Changing a minibinder against an SRPBCC family protein

Our target is an SRPBCC family protein: MGGSSDDGPRATGPPDRQTLRVLERRLADDPLVSQTEFRPGSDEPRVLEGHVDTEPYPPSIDTARLDVRWFTTGDFTVHYVETTVTDDHWECRWDRHPNGHNARLHFHRPPDGADTVDLELPSRHPIDVLSTVVAAVEDRIDQAWDDEIT

We start from this minibinder: MLLTEAERRELGREIMERLTLEQARQFREAMKRWWRRIKARAAAEQAAFARRLRRSGRRRSAASRRRYRRRRWRRRRRSYVRFLRSFLRRLQ

The two are predicted to dock like this:
């Protein structure tokens, strides 16, 4: 028996390695993303990290990162995290997981991801989901500038 | 000349601290124009790199991709520093 106890109703299957490798190439080619890494490593990709270049951001924002998990069931998590030069966090998350009823898309609202709302996405294809997230990051950059200048 | 990541961030913060509100709005607009140019250049560079990969075959593409990415990011960082310095000169 494995080292973790699943909660029974949640069955995501293993990480979808092929999808994660496709998504890595998509992120690595994006001008927002300076580096990609797999965790724990490229031989066993469970999490895809996309390190976001913060040069387009207001200078008060120090780091930004995307963490992507994708499973063979089509469930996924894309987590976006910023840190400021004073180590404050700003984060949100897009996910799809079996919550007992139907697999539904959820958005965990910034700044801390505590509030969850239902979400509609134009497509559930992995590339399209990631493209939607990257577009949201572009919108976040604009909003961060508005907040900085106000 | 290459600045470290920390030095580039500090330069950006020093600029913002000295701007009036109107100058900060101008800086944001200049940054948006710079970012649009960077994205357009990246698209052109990726198309050119894709053509090179087709000729070199798949086995060599990992090393070629790493070299391409290193060169791209060195150019990006120089462009950012030039943008910041150019904006500062316009304020004087």
């Amino acid at each position: 028996m494995g080292g973790s106890s699943d909660d029974g109703p949640r069955a995501t299957g293993p990480p979808d390695r092929q999808t994660l490798r496709v998504l890595e190439r998509r992120l690595a080619d994006d001008p927002l993303v300076s580096q990609t890494e797999f965790r724990p490593g490229s031989d066993e990709p469970r999490v895809l990290e996309g390190h976001v270049d913060t040069e387009p951001y207001p200078p008060s924002i120090d780091t930004a990162r995307l963490d992507v998990r994708w499973f063979t069931t089509g469930d996924f998590t894309v987590h976006y995290v910023e840190t400021t030069v004073t180590d404050d966090h700003w984060e949100c998350r897009w996910d799809r997981h079996p919550n007992g009823h139907n697999a539904r898309l959820h958005f965990h609202r910034p700044p801390d991801g505590a509030d969850t709302v239902d979400l509609e996405l134009p497509s559930r294809h992995p590339i399209d989901v990631l493209s939607t997230v990257v577009a949201a990051v572009e919108d976040r950059i604009d909003q961060a500038w508005d907040d900085e200048i106000t | 000349m290459l600045l470290t990541e920390a030095e580039r961030r500090e330069l950006g913060r020093e600029i913002m601290e000295r701007l009036t509100l109107e100058q900060a709005r101008q800086f944001r607009e200049a940054m948006k124009r710079w970012w649009r140019r960077i994205k357009a250049r990246a698209a052109a560079e990726q198309a050119a790199f894709a053509r090179r990969l087709r000729r070199s075959g798949r086995r060599r593409s990992a090393a070629s991709r790493r070299r391409y990415r290193r060169r791209r990011w060195r150019r990006r960082r120089r462009s950012y520093v030039r943008f910041l310095r150019s904006f500062l000169r316009r304020l004087q």

Every structure here is modeled, and every effect on binding is an estimate that has not been tested by experiment.

The predicted affinity conferred by E5H/Q46L/R69Q trails that of the starting design, which remains the current lead. Where the binder's Glu5 had no steady partner, His5 hydrogen-bonds to the target's Thr54, Glu55 and Ile61. But position 46 lets go of target Asp29, and position 69 moves from target Ala28 to Glu138. The whole binder sits differently, so we cannot blame any one change.

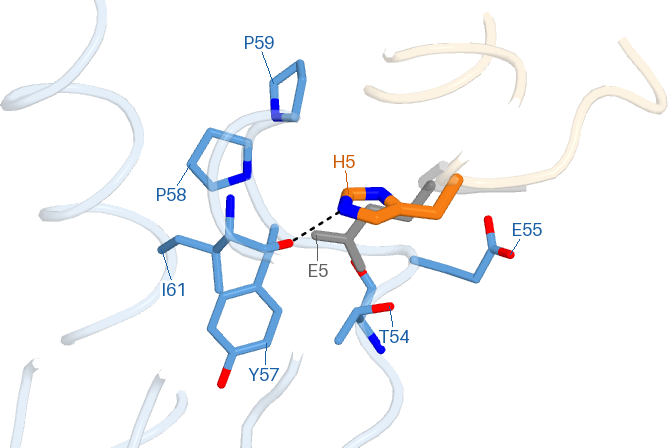
E5H near target Thr54, Glu55 and Ile61, with the old binder laid onto the new pose, the old side chain gray, the new one orange and target residues blue. In every panel, a dashed line is a polar contact in that particular model; the description keeps to bonds found in a majority of the models.

For mutant R9G/R25M/K32E, predicted binding is greatly diminished. The model cannot place this binder reliably, so we reason from the old contacts. The binder's Arg25 and Lys32 only grazed the target, whereas Arg9 held target Asp62 through a salt bridge and a hydrogen bond to its backbone. Glycine can supply neither, and may also loosen the first helix.

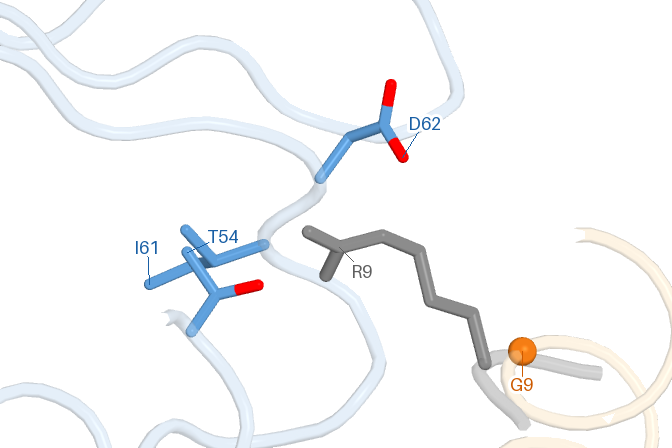
R9G laid onto the earlier pose, beside target Thr54, Ile61 and Asp62.

The sequence containing R8K/R13I/R76K is expected to bind far more loosely. No trustworthy complex emerges. The binder's Arg8 and Arg76 paired with target Glu55 and Asp53, and Arg13 lay against target Pro59 and Val85. Lysine keeps the charge, but perhaps cannot bridge Asp53 and the target's Pro31 backbone as Arg76 did.

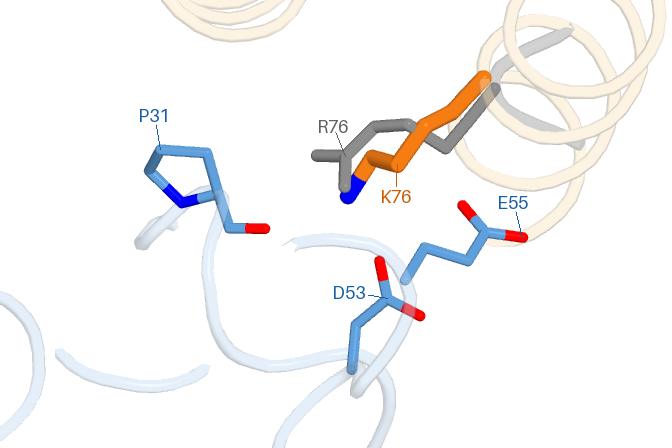
R76K laid onto the earlier pose, beside target Pro31, Asp53 and Glu55.

The computed affinity of R9G/L21N/R72F falls far below that of the current lead. Its placement is uncertain. Glycine again removes the side chain that held target Asp62, asparagine puts a polar group where leucine met target Ile149, and phenylalanine cannot replace arginine's hydrogen bond to the target's Ala28 backbone.

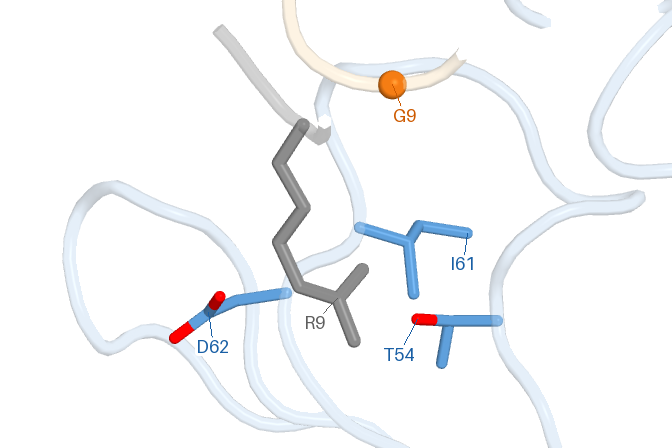
R9G with target Thr54, Ile61 and Asp62.

With mutant R13E/R58A/R77N, modeled binding is diminished. The binder's Glu13 only brushes target Pro59 and Val85, and Asn77 gives up the salt bridge to target Glu55. Loop position 58 has no steady contact either way. Removing three positive charges probably suits this acidic site poorly.

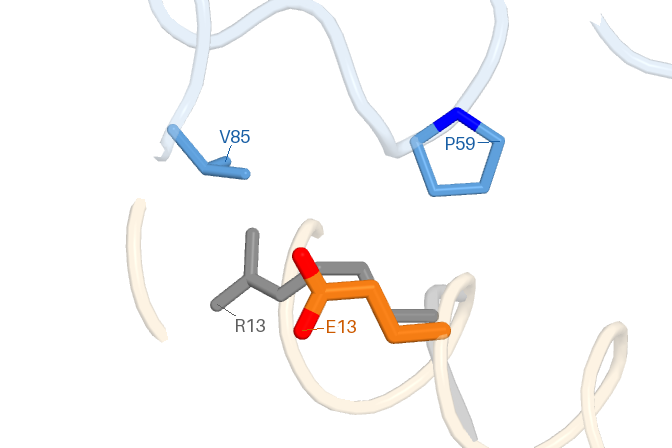
R13E with target Pro59 and Val85.

The sequence carrying R13V/R28K/Y80G is predicted to bind much more weakly. The model finds no convincing arrangement. The binder's Arg28 lay across target Trp145 and Ile149 while pairing with Asp146, Arg13 touched target Pro59, and Tyr80 rested on target Glu55. All three replacements are smaller and may leave these surfaces uncovered.

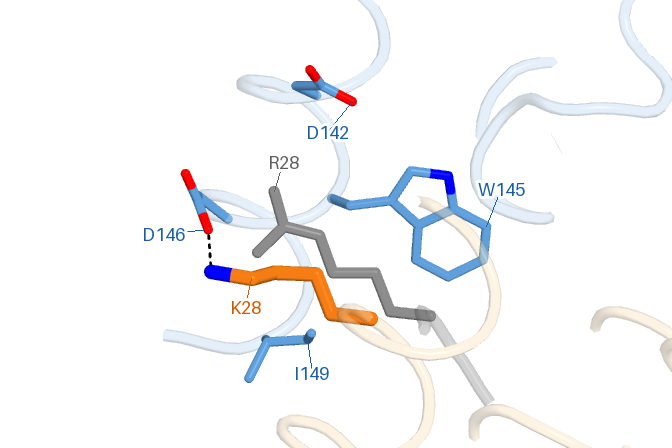
R28K with target Asp142, Trp145, Asp146 and Ile149.

The affinity computed for R69M/W73T/R77K trails that of the current lead. The binder's Met69 adds contact with target Ser34 and Gln35. However, Thr73 scarcely reaches the target patch of Val33, Ser34 and Asp53 that tryptophan covered, and Lys77 loses the salt bridge to target Glu55. Positive charge alone may not be enough at position 77.

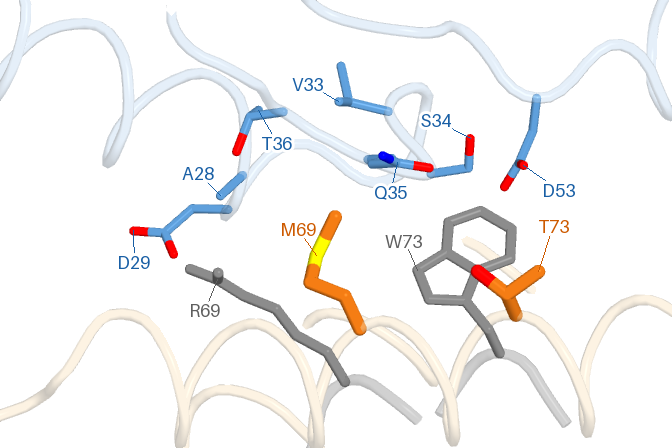
R69M and W73T with target Ala28, Val33, Ser34, Gln35 and Asp53.

In mutant L21H/F27R/Y80I, predicted binding drops sharply. We have no dependable structure, but the binder's Leu21 and Phe27 previously met target Ile149 and Trp145. Polar histidine and charged arginine are plausibly poor partners for that hydrophobic patch, and isoleucine also removes the ring beside target Glu55.

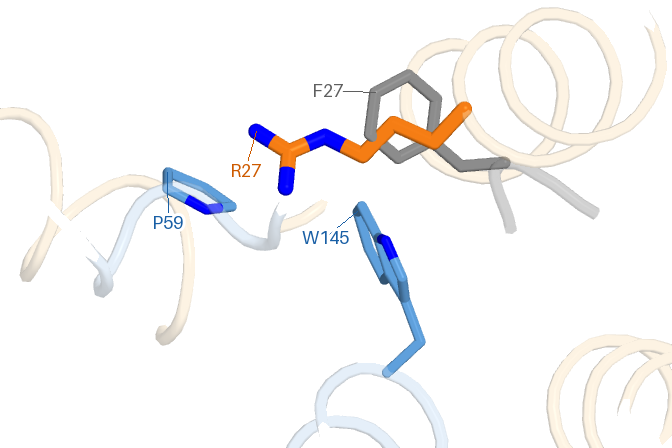
F27R with target Pro59 and Trp145.

The sequence containing L21Y/W35N/W73N is modeled as binding far more loosely. Its position on the target is unresolved. The binder's Trp35 nestled against target Pro31, Leu32 and Pro56 while hydrogen-bonding to Glu138. Asparagine can donate a hydrogen bond but lacks that broad surface, and losing two interface tryptophans together is probably costly.

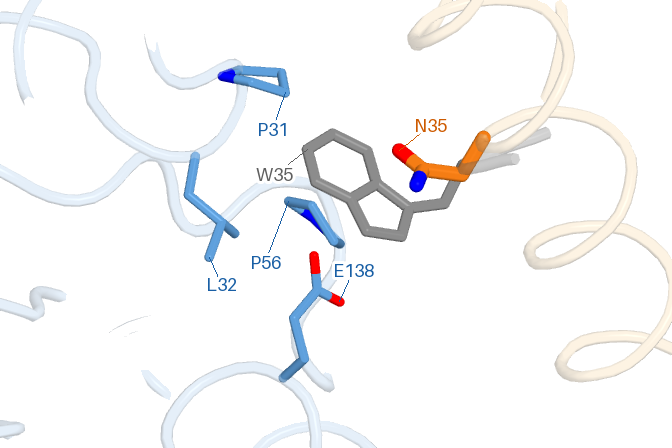
W35N laid onto the earlier pose, beside target Pro31, Leu32, Pro56 and Glu138.

The expected affinity of M16I/K39L/R65M lies far below that of the current lead. No reliable complex comes out. Replacing the binder's Arg65 removes a like charge near target Arg25, but Leu39 cannot keep the salt bridge to target Glu138. Branched Ile16 may also fit less easily than methionine between target Pro59 and Trp145.

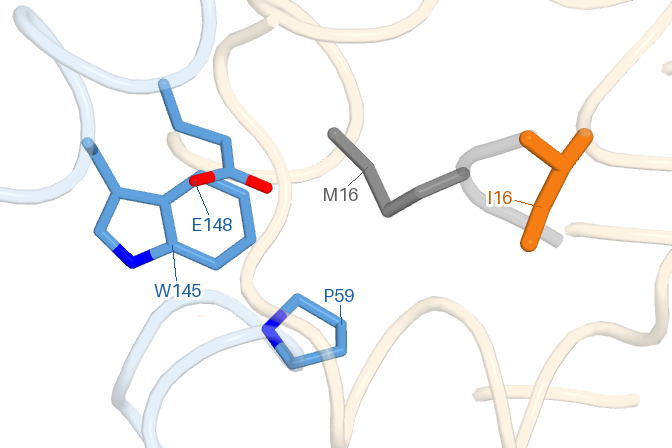
M16I laid onto the earlier pose, beside target Pro59, Trp145 and Glu148.

For mutant R9Q/G12L/S56R, predicted binding is roughly preserved. The binder's Gln9 loses the salt bridge to target Asp62 but keeps the bond to its backbone and adds one to Thr54. Binder Leu12 settles onto target Pro59, Arg8 loses its pairing with target Glu55, and Arg56 finds no steady partner. Gains and losses seem to cancel, and these changes are not kept.

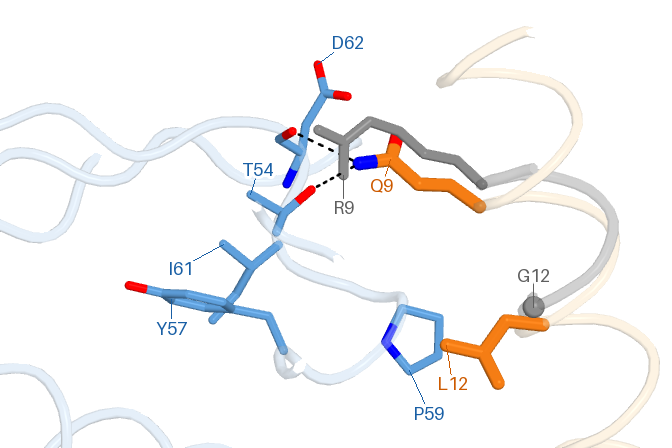
R9Q and G12L with target Thr54, Pro59 and Asp62.

The sequence with R25Q/R72L/Y80R is predicted to bind much less tightly. The binder's Arg80 gains a salt bridge to target Glu55, but Arg77 loses its own, so one arginine may simply displace another. Binder Leu72 drops the hydrogen bond to target Ala28, although Arg69 picks one up. These exchanges do not explain so large a loss.

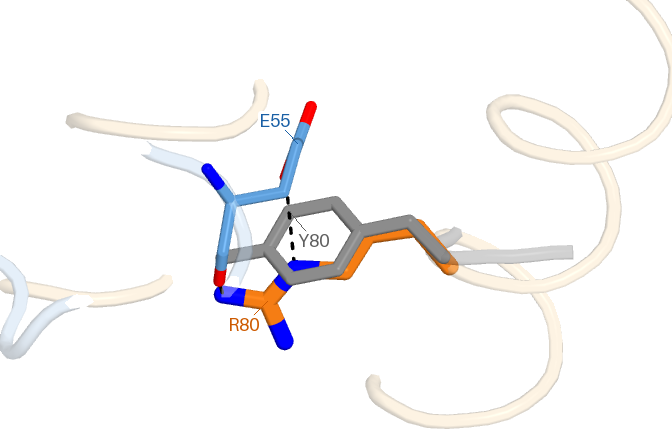
Y80R with target Glu55.

The modeled affinity conferred by R9W/R69F/Y80H falls far short of the current lead's. The binding geometry is undetermined. Bulky, uncharged rings replace the binder arginines that met target Asp62 and Ala28, and histidine offers target Glu55 a smaller ring than tyrosine did. Any of these could contribute.

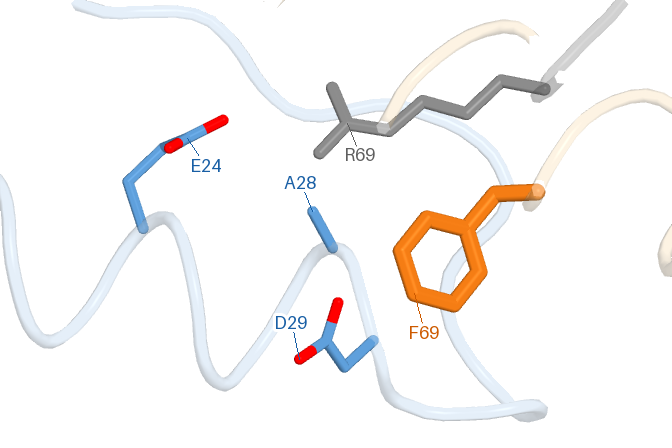
R69F with target Glu24, Ala28 and Asp29.

With mutant I38A/R69Q/R90S, predicted binding is enhanced. Where the binder's Arg69 leaned on target Ala28, Gln69 hydrogen-bonds to its backbone, a job that suits an amide. Binder positions 38 and 90 have no steady target contact before or after, though Trp34 now reaches target Glu55. We cannot apportion the credit, and all three changes pass into the current lead.

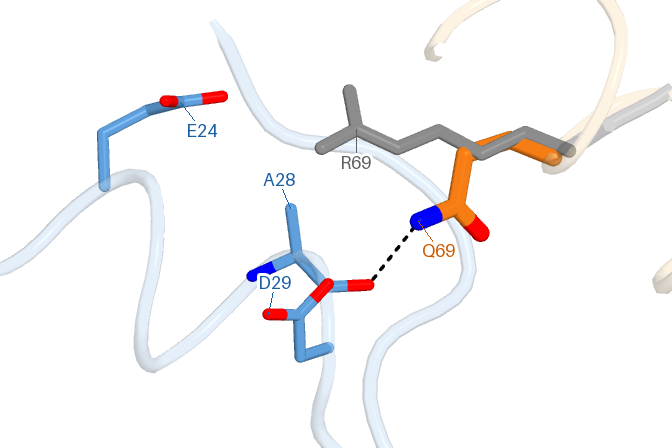
R69Q with target Glu24, Ala28 and Asp29.

The sequence that adds E5H/G12L/M16W is expected to bind more tightly than the current lead. The binder's Trp16 keeps methionine's contacts with target Pro59 and Trp145 and extends to Glu148 and Ile149. Leu12 covers that same proline, which glycine hardly reached, and His5 bonds to the target's Asp62 backbone. Binder Arg9 trades its salt bridge for hydrogen bonds to the backbone of target Thr54 and Pro58. Fuller hydrophobic packing is a plausible cause, though no change is isolated. This mutant becomes the current lead.

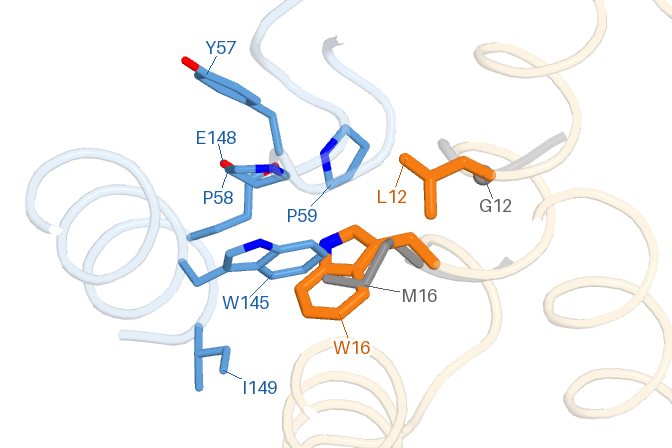
M16W and G12L with target Pro59, Trp145, Glu148 and Ile149.

The predicted affinity of W16M/L21P/W35L trails far behind that of the current lead. The model settles on no clear placement. Methionine gives back the broad ring at binder position 16, proline may disturb the second helix, and leucine cannot make Trp35's hydrogen bond to target Glu138.

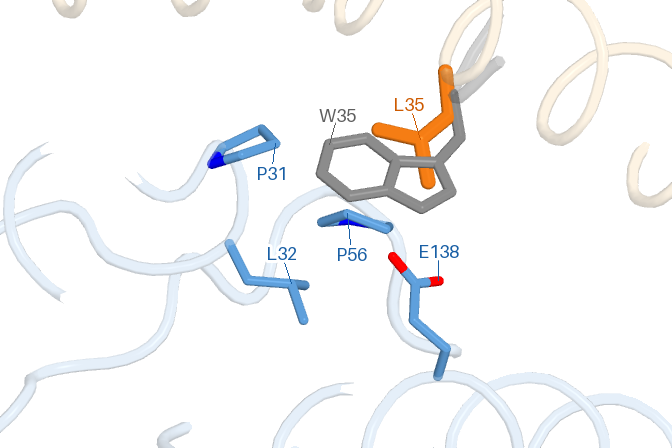
W35L laid onto the earlier pose, beside target Pro31, Leu32, Pro56 and Glu138.

For mutant Q46L/S56A/W73V, computed binding is about unchanged. The binder's Leu46 touches target Asp29 as glutamine did, and position 56 still has no steady partner. Val73 keeps target Ser34 but loses Val33 and Asp53, suggesting that a large ring is dispensable here. We keep the current lead.

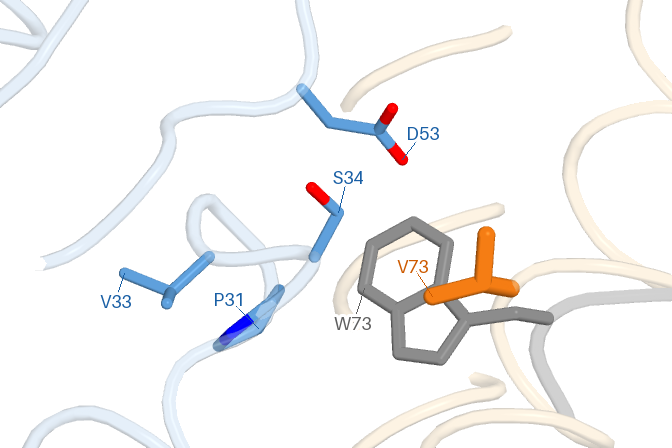
W73V with target Pro31, Val33, Ser34 and Asp53.

The best design overall carries E5H/G12L/M16W/I38A/R69Q/R90S and is predicted to bind more tightly than the start: MLLTHAERRELLREIWERLTLEQARQFREAMKRWWRRAKARAAAEQAAFARRLRRSGRRRSAASRRRYQRRRWRRRRRSYVRFLRSFLRSLQ

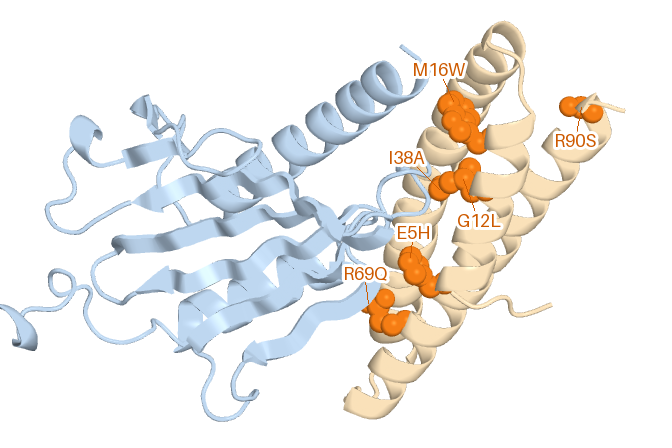
The final complex, with the target pale blue, the binder pale orange and side chains that differ from the start as orange spheres.

So what does this target want? The predictions favor hydrophobic side chains over its Pro59, Trp145 and Ile149, supplied by the binder's Leu12, Trp16, Phe27 and Met31, and a tryptophan at binder position 35 against target Pro31, Leu32 and Pro56. Around these, they favor positive partners for the target's acids: binder Arg8, Arg76 and Arg77 for Asp53 and Glu55, Arg28 for Asp142, Lys39 for Glu138, and Arg65 for Asp29. They also favor side chains at binder positions 5, 9 and 72 that hydrogen-bond to the target's backbone, and keeping Tyr80, while positions 46 and 73 appear more tolerant.

Because the changes always come in groups, the warnings are inferences too. The predictions argue against glycine at binder positions 9 and 80, polar residues or proline at 21, a charge at 27, smaller side chains at 35, and assuming that lysine can stand in for an interface arginine.